Target, a bacterial L-2,4-diaminobutyric acid acetyltransferase: MSKKENQYLHKQISFRSPTSYDATTMQLLAVDSKVLSVHDTYYYALMARHFEETCVIAECEGIPCGYVTAYIPPGQPDTLFIWQVGVARKFQGKGVGRSMLLSLLNAVRPDFLEATISPDNQASIGLFRSVAKFFAAEHTFSEKPFFTAEDLGAAEAVEHLMHIGPFTFINKN

Starting design, a 64-residue minibinder: GIKYKGDVEKADKGLRKVIEDVIKEIGEEKVEIVHIFKPNEDEYSVLIIKKNGEEIYLLVEKIN

Here is the predicted structure of the unmutated complex.
Amino acid sequence: MSKKENQYLHKQISFRSPTSYDATTMQLLAVDSKVLSVHDTYYYALMARHFEETCVIAECEGIPCGYVTAYIPPGQPDTLFIWQVGVARKFQGKGVGRSMLLSLLNAVRPDFLEATISPDNQASIGLFRSVAKFFAAEHTFSEKPFFTAEDLGAAEAVEHLMHIGPFTFINKN
Amino acid sequence: GIKYKGDVEKADKGLRKVIEDVIKEIGEEKVEIVHIFKPNEDEYSVLIIKKNGEEIYLLVEKIN
Repeated sequence: MSKKENQYLHKQISFRSPTSYDATTMQLLAVDSKVLSVHDTYYYALMARHFEETCVIAECEGIPCGYVTAYIPPGQPDTLFIWQVGVARKFQGKGVGRSMLLSLLNAVRPDFLEATISPDNQASIGLFRSVAKFFAAEHTFSEKPFFTAEDLGAAEAVEHLMHIGPFTFINKN
Repeated sequence: GIKYKGDVEKADKGLRKVIEDVIKEIGEEKVEIVHIFKPNEDEYSVLIIKKNGEEIYLLVEKIN
């Protein structure tokens, strides 16, 4: 290690749209992440089949290491809504979640990005704030619940809205 | 040539070496944009956009 010059390690991540054949992989990544609700493979297969253009698989050295499921709400055509961001536990804390969101935003180019996040999920809040910082975009994290415990049918379940935008995209500068 | 964007002024000699090595592996003629982001003292994120639209993302971490 040189005392006069910084040295770096790097890993390359590539991105692709999922197919329905990725449904089991996405579910296994959700299980491995230890922080997500795990849906049936039907959910992942449907997202891949019907919303492929707003979903992404991240691969590190040819091995799936993360995914995003997302869609454009029919009543909000200018907004990309993020449902799940899953990152394999081995790759957490290394910017993979941010990289997937950046790749998806550059491909989809919405005016806004939204997600609902539990207020005690500081990792997820930080992730979306880092995306806002990358694009120099404004953001808000709502003070009142977007979904209440009554909405979600669980005494401690609440979700607040993260709203980011409008965006200025990198290759337009 | 390759367009460099973002935190270019913050890219030290070590990072420039990493980027050069990756670009040589890809083929310099195939790369359109390199966007550099420095989120903190120990990390860079580098987005490489190829002329065919493909993207490569580098997670770069400092060795102390």

The site combines an exposed target strand, Tyr8 to Phe15, with the loop before it and a neighbouring, largely helical surface bearing Lys94, Arg98, Leu102 and Phe134. The binder's fourth strand pairs with the target strand, backbone to backbone. All structures and outcomes here are computed, with none measured in an assay.

The starting sequence is the first working design, and each variant is ranked against the working design of its round. Edits are always to the binder, and target residues are marked as such.

## Round 1: Glu61

Is the glutamate 61 to proline variant a stronger predicted binder than the working design? No, far weaker. Glu61, in the fourth strand, pairs with the backbone of target Leu9, whereas the variant cannot be placed reliably. Proline lacks an amide hydrogen and probably disrupts the pairing.

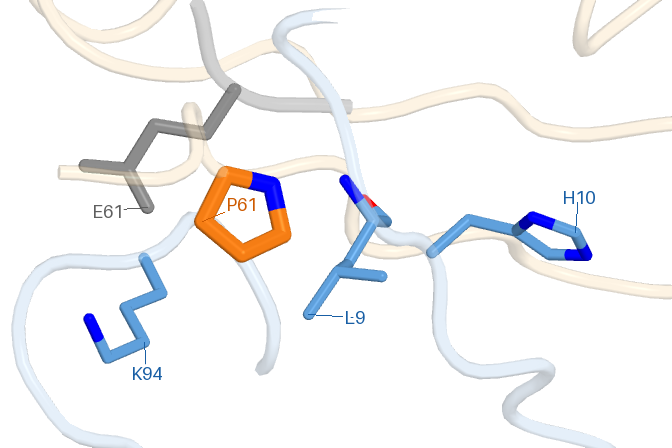
Glutamate 61 (gray) to proline (orange), with target Leu9, His10 and Lys94 (blue). Here and below, any dashes link polar atoms that lie close in one sampled model; the discussion ignores those that don't recur across predictions.

## Round 2: Val18

Does valine 18 to isoleucine tighten or loosen the modelled complex? Neither; it is about the same. The larger side chain, in the first helix, keeps target His10 and also reaches target Tyr8, to no evident benefit. Valine stays.

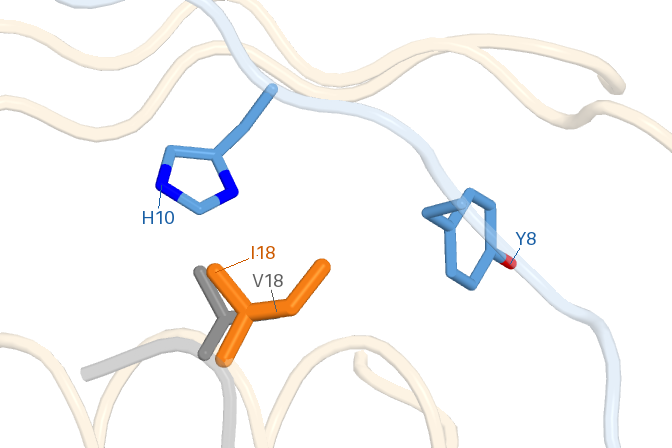
Valine 18 to isoleucine, with target Tyr8 and His10.

## Round 3: Asp12 and Asn64

Do aspartate 12 to glutamate and asparagine 64 to aspartate weaken or strengthen predicted binding? They weaken it greatly. Loop residue Asp12 hydrogen-bonds to target Asn6 and Tyr8; the longer glutamate keeps only the latter bond. Terminal Asp64 merely grazes the target. The edits' separate effects are unresolved.

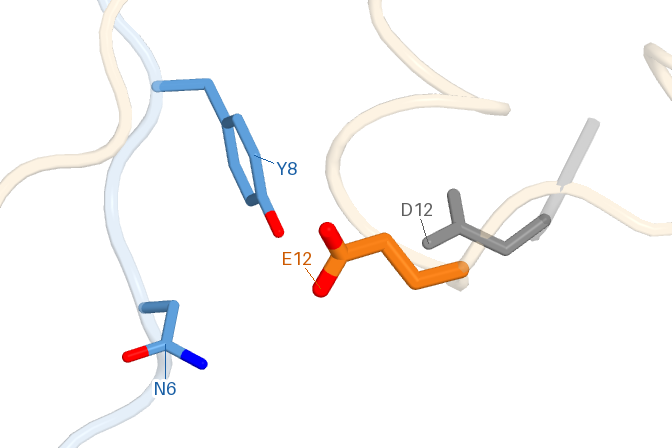
Aspartate 12 to glutamate, with target Asn6 and Tyr8.

## Round 4: Asp12

Would aspartate 12 to asparagine leave predicted binding unaffected? No, it drops. Asn12 still bonds to target Tyr8, but positions 12 and 62 lose their hydrogen bonds to target Asn6. With size nearly unchanged, the carboxylate itself seems to matter.

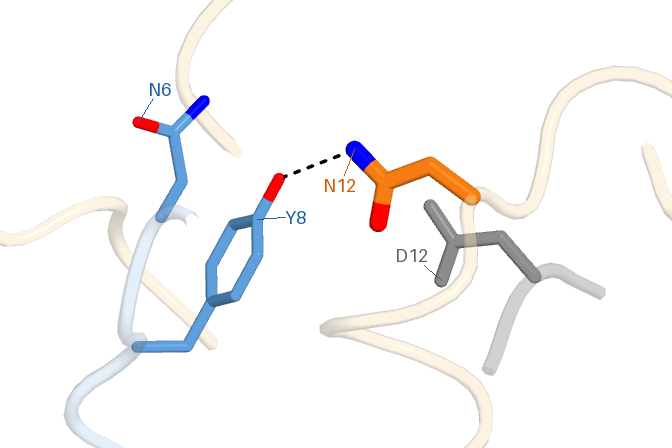
Aspartate 12 to asparagine, with target Asn6 and Tyr8.

## Round 5: Ile56 and Glu61

Isoleucine 56 to tyrosine with glutamate 61 to tryptophan: good idea or bad? Bad; predicted binding drops. On the fourth strand, Tyr56 adds a hydrogen bond to target Gln12, and Trp61 lies across target Leu9 to Lys11. Lys62, however, lets go of target Asn6, which may offset those gains.

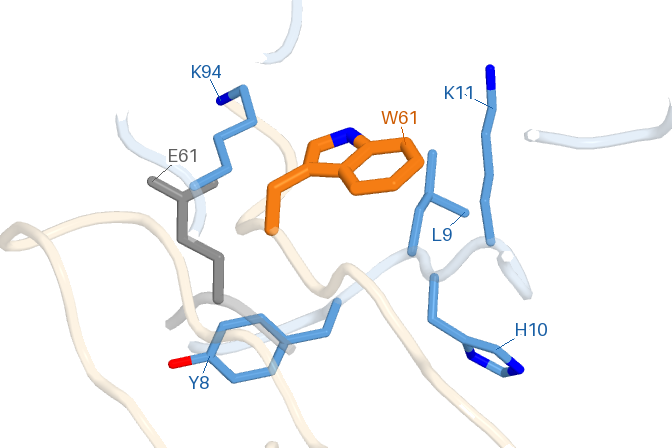
Glutamate 61 to tryptophan, with target Leu9, His10 and Lys11.

## Round 6: Leu58 and Ile63

With leucine 58 to lysine and isoleucine 63 to valine, is the design expected to bind less or more avidly? Far less avidly. Leu58 rests against target Gln12, and Ile63 against target Gln7 to Leu9. The variant has no dependable arrangement, so contacts cannot show whether the added charge or the smaller side chain is responsible.

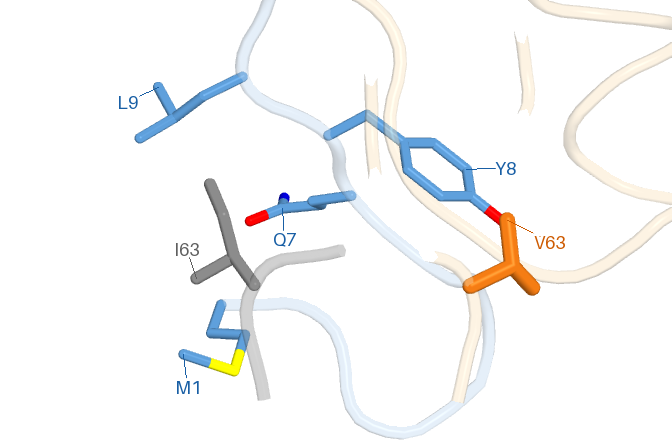
Isoleucine 63 to valine, overlaid on the earlier design's pose, with target Gln7, Tyr8 and Leu9.

## Round 7: His35 and Tyr57

Do histidine 35 to arginine and tyrosine 57 to glutamine make a stronger predicted binder? No, a roughly equivalent one. Gln57 preserves the strand pairing and gains a hydrogen bond to target Ser99. Arg35, in the second strand, still touches target Phe134 but brings positive charge near target Arg98. The effects may cancel, and neither edit is kept.

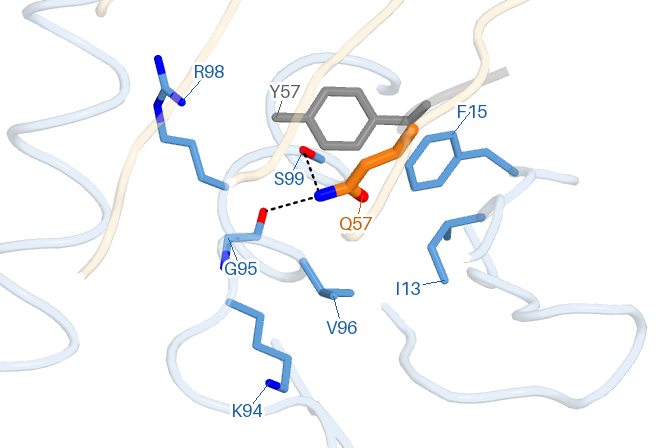
Tyrosine 57 to glutamine, with target Ile13, Phe15 and Ser99.

## Round 8: Tyr57 and Leu59

Do tyrosine 57 to tryptophan and leucine 59 to tyrosine tighten or loosen the modelled complex? They loosen it. Trp57 additionally reaches target Ile13, Leu102 and Ser103, and Tyr59 hydrogen-bonds to target Lys94. Between them, Leu58 loses target Gln12, hinting that the bulkier rings unsettle the strand.

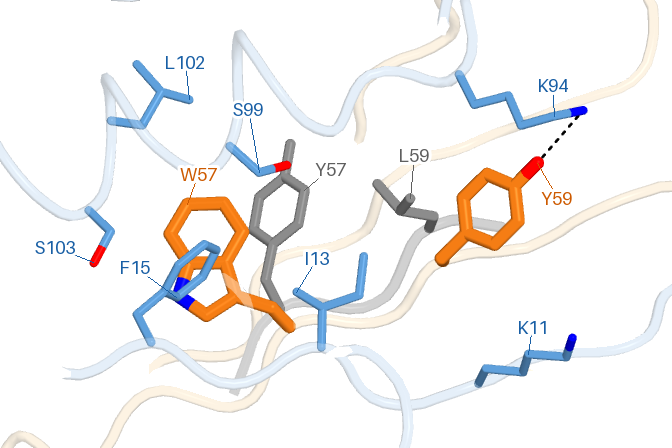
Tyrosine 57 to tryptophan and leucine 59 to tyrosine, with target Ile13, Phe15, Lys94 and Leu102.

## Round 9: Ile56

Does isoleucine 56 to aspartate weaken or strengthen predicted binding? It weakens it. Ile56 sits against target Gln12, which aspartate hardly reaches. Aspartate is also a poor strand former, so both packing and backbone shape may suffer.

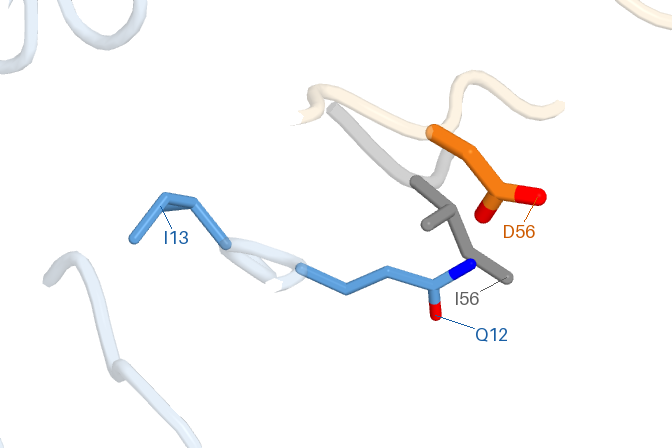
Isoleucine 56 to aspartate, with target Gln12 and Ile13.

## Round 10: Phe37

Would phenylalanine 37 to tryptophan leave predicted binding unaffected? No, it rises sharply. From the second strand, Phe37 touches only target Phe134; tryptophan also covers target Arg98 and Leu102, probably filling this helical surface better. Nearby, Pro39 and Asn40 gain contacts with target Lys94 and Gly93, respectively. Trp37 enters the working design.

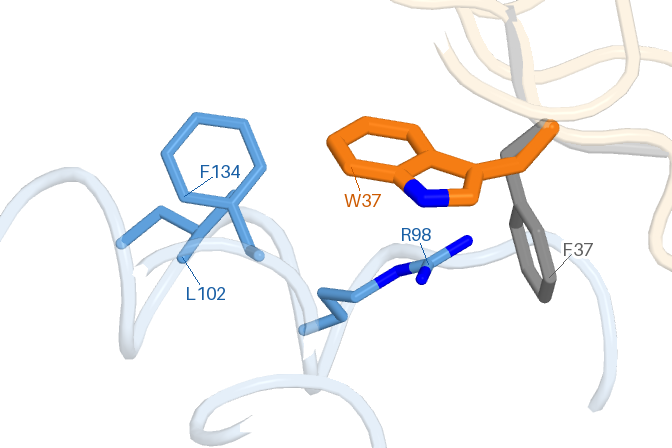
Phenylalanine 37 to tryptophan, the old binder overlaid on the new pose, with target Arg98, Leu102 and Phe134.

## Round 11: Glu55 and Glu61

Glutamate 55 to glycine with glutamate 61 to valine: good idea or bad? Bad; predicted binding drops steeply. Val61 keeps the backbone pairing with target Leu9, but position 55 loses its contact with target Asn106. Flexible glycine may loosen the fourth strand, though neither edit is tested alone.

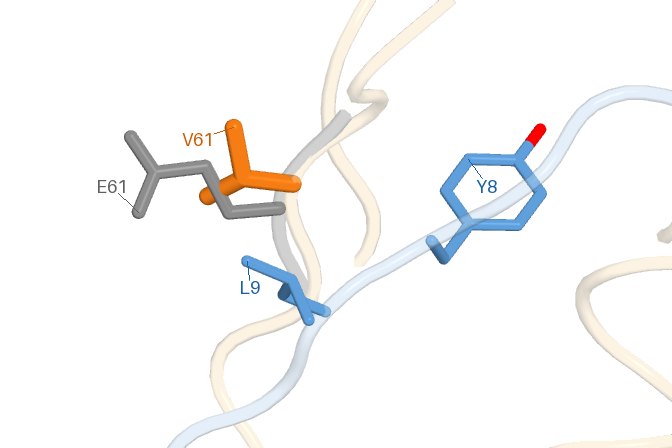
Glutamate 61 to valine, with target Tyr8 and Leu9.

## Round 12: Tyr57 and Glu61

With tyrosine 57 to leucine and glutamate 61 to arginine, is the design expected to bind less or more avidly? More avidly. Position 57 trades target Ser99, Leu102 and Ser103 for target Ile13 and Val96, a nonpolar patch that plausibly suits leucine. Arg61 retains the backbone pairing. The edits share the credit and are carried forward together.

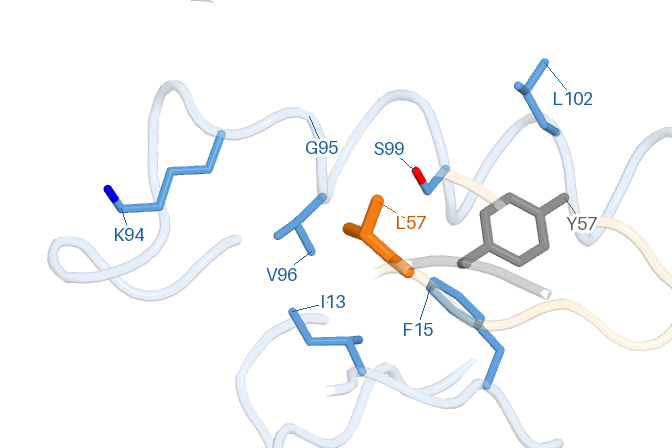
Tyrosine 57 to leucine, with target Ile13, Phe15 and Val96.

## Round 13: Tyr44 and Lys62

Do tyrosine 44 to phenylalanine and lysine 62 to tyrosine make a stronger predicted binder? No, a far weaker one. Both positions, on the third and fourth strands, still touch target Tyr8. But position 62 loses its hydrogen bond to target Asn6, and Asn64 its bonds to the target backbone, suggesting a less secure tail.

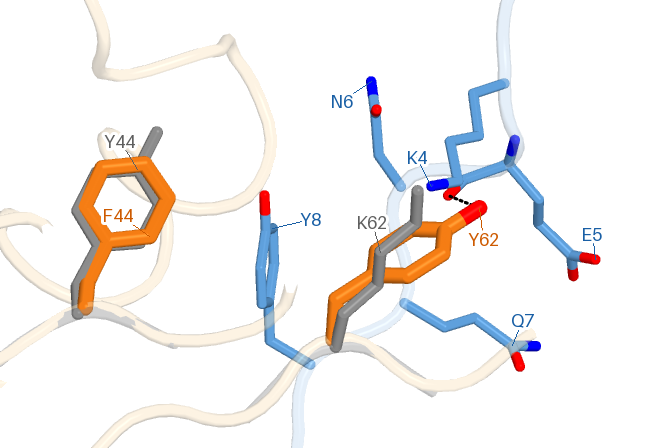
Tyrosine 44 to phenylalanine and lysine 62 to tyrosine, with target Lys4 to Tyr8.

## Round 14: Lys62 and Asn64

Do lysine 62 to isoleucine and asparagine 64 to aspartate tighten or loosen the modelled complex? Neither, and they are not kept. Ile62 still lies against target Asn6 and Tyr8, while hydrogen bonds to target Glu5, Asn6 and Gln7 disappear. Lost tail bonds alone therefore seem insufficient to explain round 13.

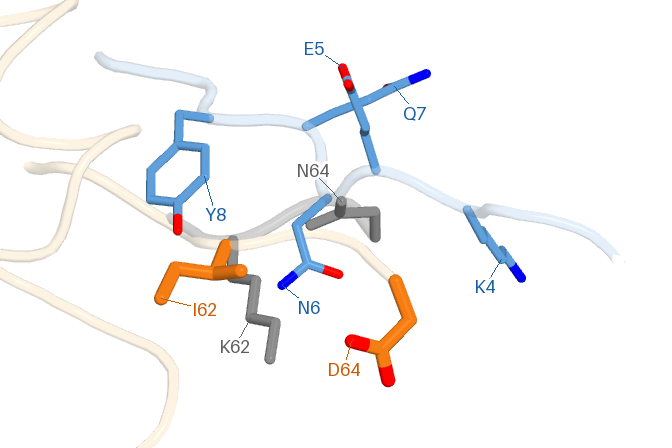
Lysine 62 to isoleucine and asparagine 64 to aspartate, with target Lys4 to Tyr8.

## Round 15: Ile49

Does isoleucine 49 to methionine weaken or strengthen predicted binding? Neither; it holds steady. Ile49, in the third strand, only brushes target Phe134, and methionine adds just a glancing touch on target Asn106. The position appears peripheral, and isoleucine stays.

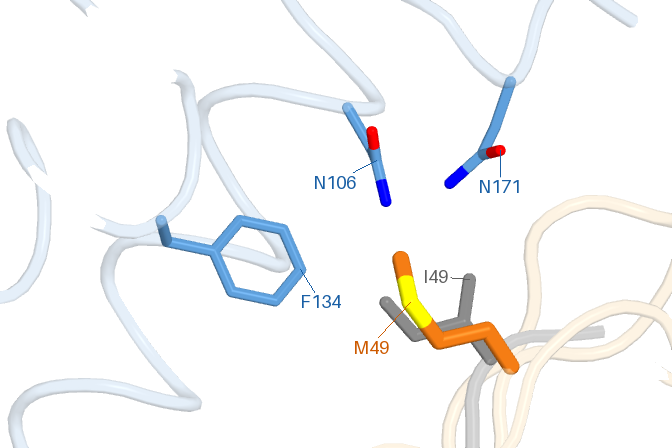
Isoleucine 49 to methionine, with target Asn106 and Phe134.

## Round 16: Asp12

Would aspartate 12 to glycine leave predicted binding unaffected? No, it drops. Without a side chain, position 12 gives up its hold on target Asn6 and Tyr8. Lys62 and Asn64 also lose contacts, so aspartate may help organize this corner.

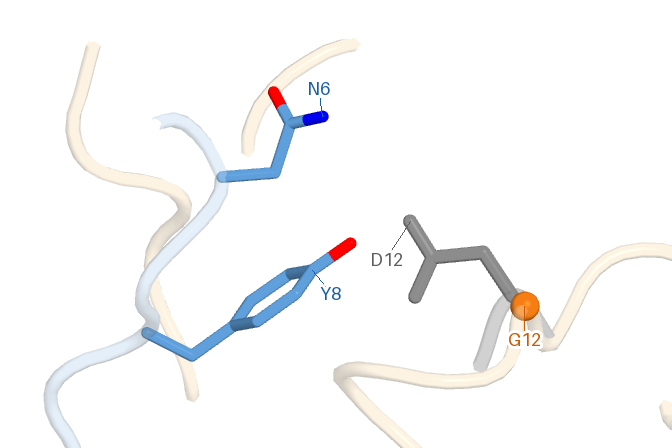
Aspartate 12 to glycine, with target Asn6 and Tyr8.

## Round 17: Val22 and Trp37

Valine 22 to glutamine with tryptophan 37 to tyrosine: good idea or bad? Bad; predicted binding falls a long way. Helix position 22 hardly meets the target either way. Trp37 in the working design covers target Gly93 to Gly95 and Arg98; tyrosine keeps only target Lys94 and Gly95. The smaller ring may be costly, but glutamine could also disturb the binder's fold.

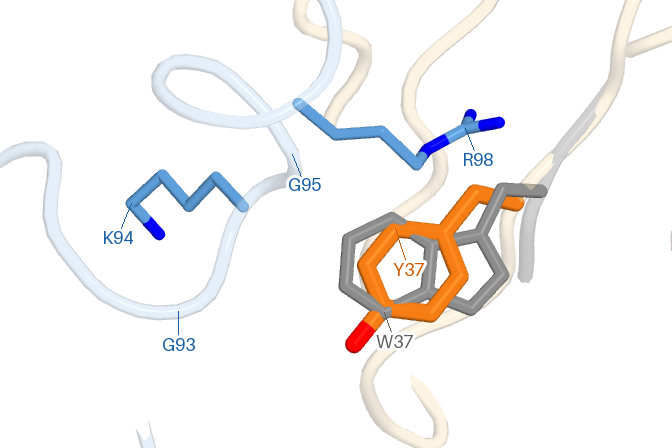
Tryptophan 37 to tyrosine, with target Gly93, Lys94, Gly95 and Arg98.

## Round 18: Pro39 and Glu55

With proline 39 to glutamate and glutamate 55 to methionine, is the design expected to bind less or more avidly? More avidly. Where Pro39, in the second strand, skims target Gly93, glutamate forms a salt bridge with target Arg98. Met55 gives up a hydrogen bond to target Ser103 but reaches target Asn106, and its nonpolar chain may better suit target Phe15 and Leu102. Both edits are kept, their shares unknown.

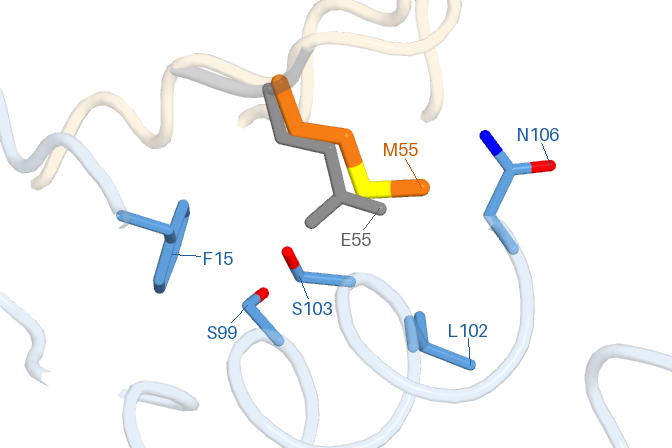
Glutamate 55 to methionine, with target Phe15, Leu102, Ser103 and Asn106.

## What the predictions favor

The best design overall: GIKYKGDVEKADKGLRKVIEDVIKEIGEEKVEIVHIWKENEDEYSVLIIKKNGEMILLLVRKIN

It carries Trp37, Glu39, Met55, Leu57 and Arg61, and ranks far above the start, with a confidently predicted interface.

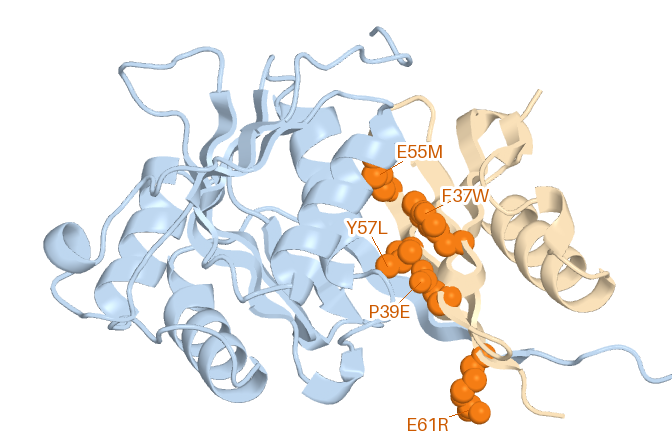
The final complex, target pale blue and binder pale orange, with side chains that differ from the start as orange spheres.

The predictions favor a binder whose backbone at 57, 59, 61 and 63 pairs with target Ile13, Lys11, Leu9 and Gln7, with nonpolar side chains from 55 to 60. Near target Asn6 and Tyr8, they favor aspartate at 12. Against the target helices they favor tryptophan at 37, the clearest single gain. Leu57 with Arg61, and Met55 with an acidic residue 39 facing target Arg98, are supported only as pairs.

They argue against proline at 61, aspartate at 56 and replacing Asp12. Paired edits also cast doubt on glycine at 55, lysine at 58 and bulkier aromatics along the fourth strand, where extra contacts can accompany weaker predicted binding.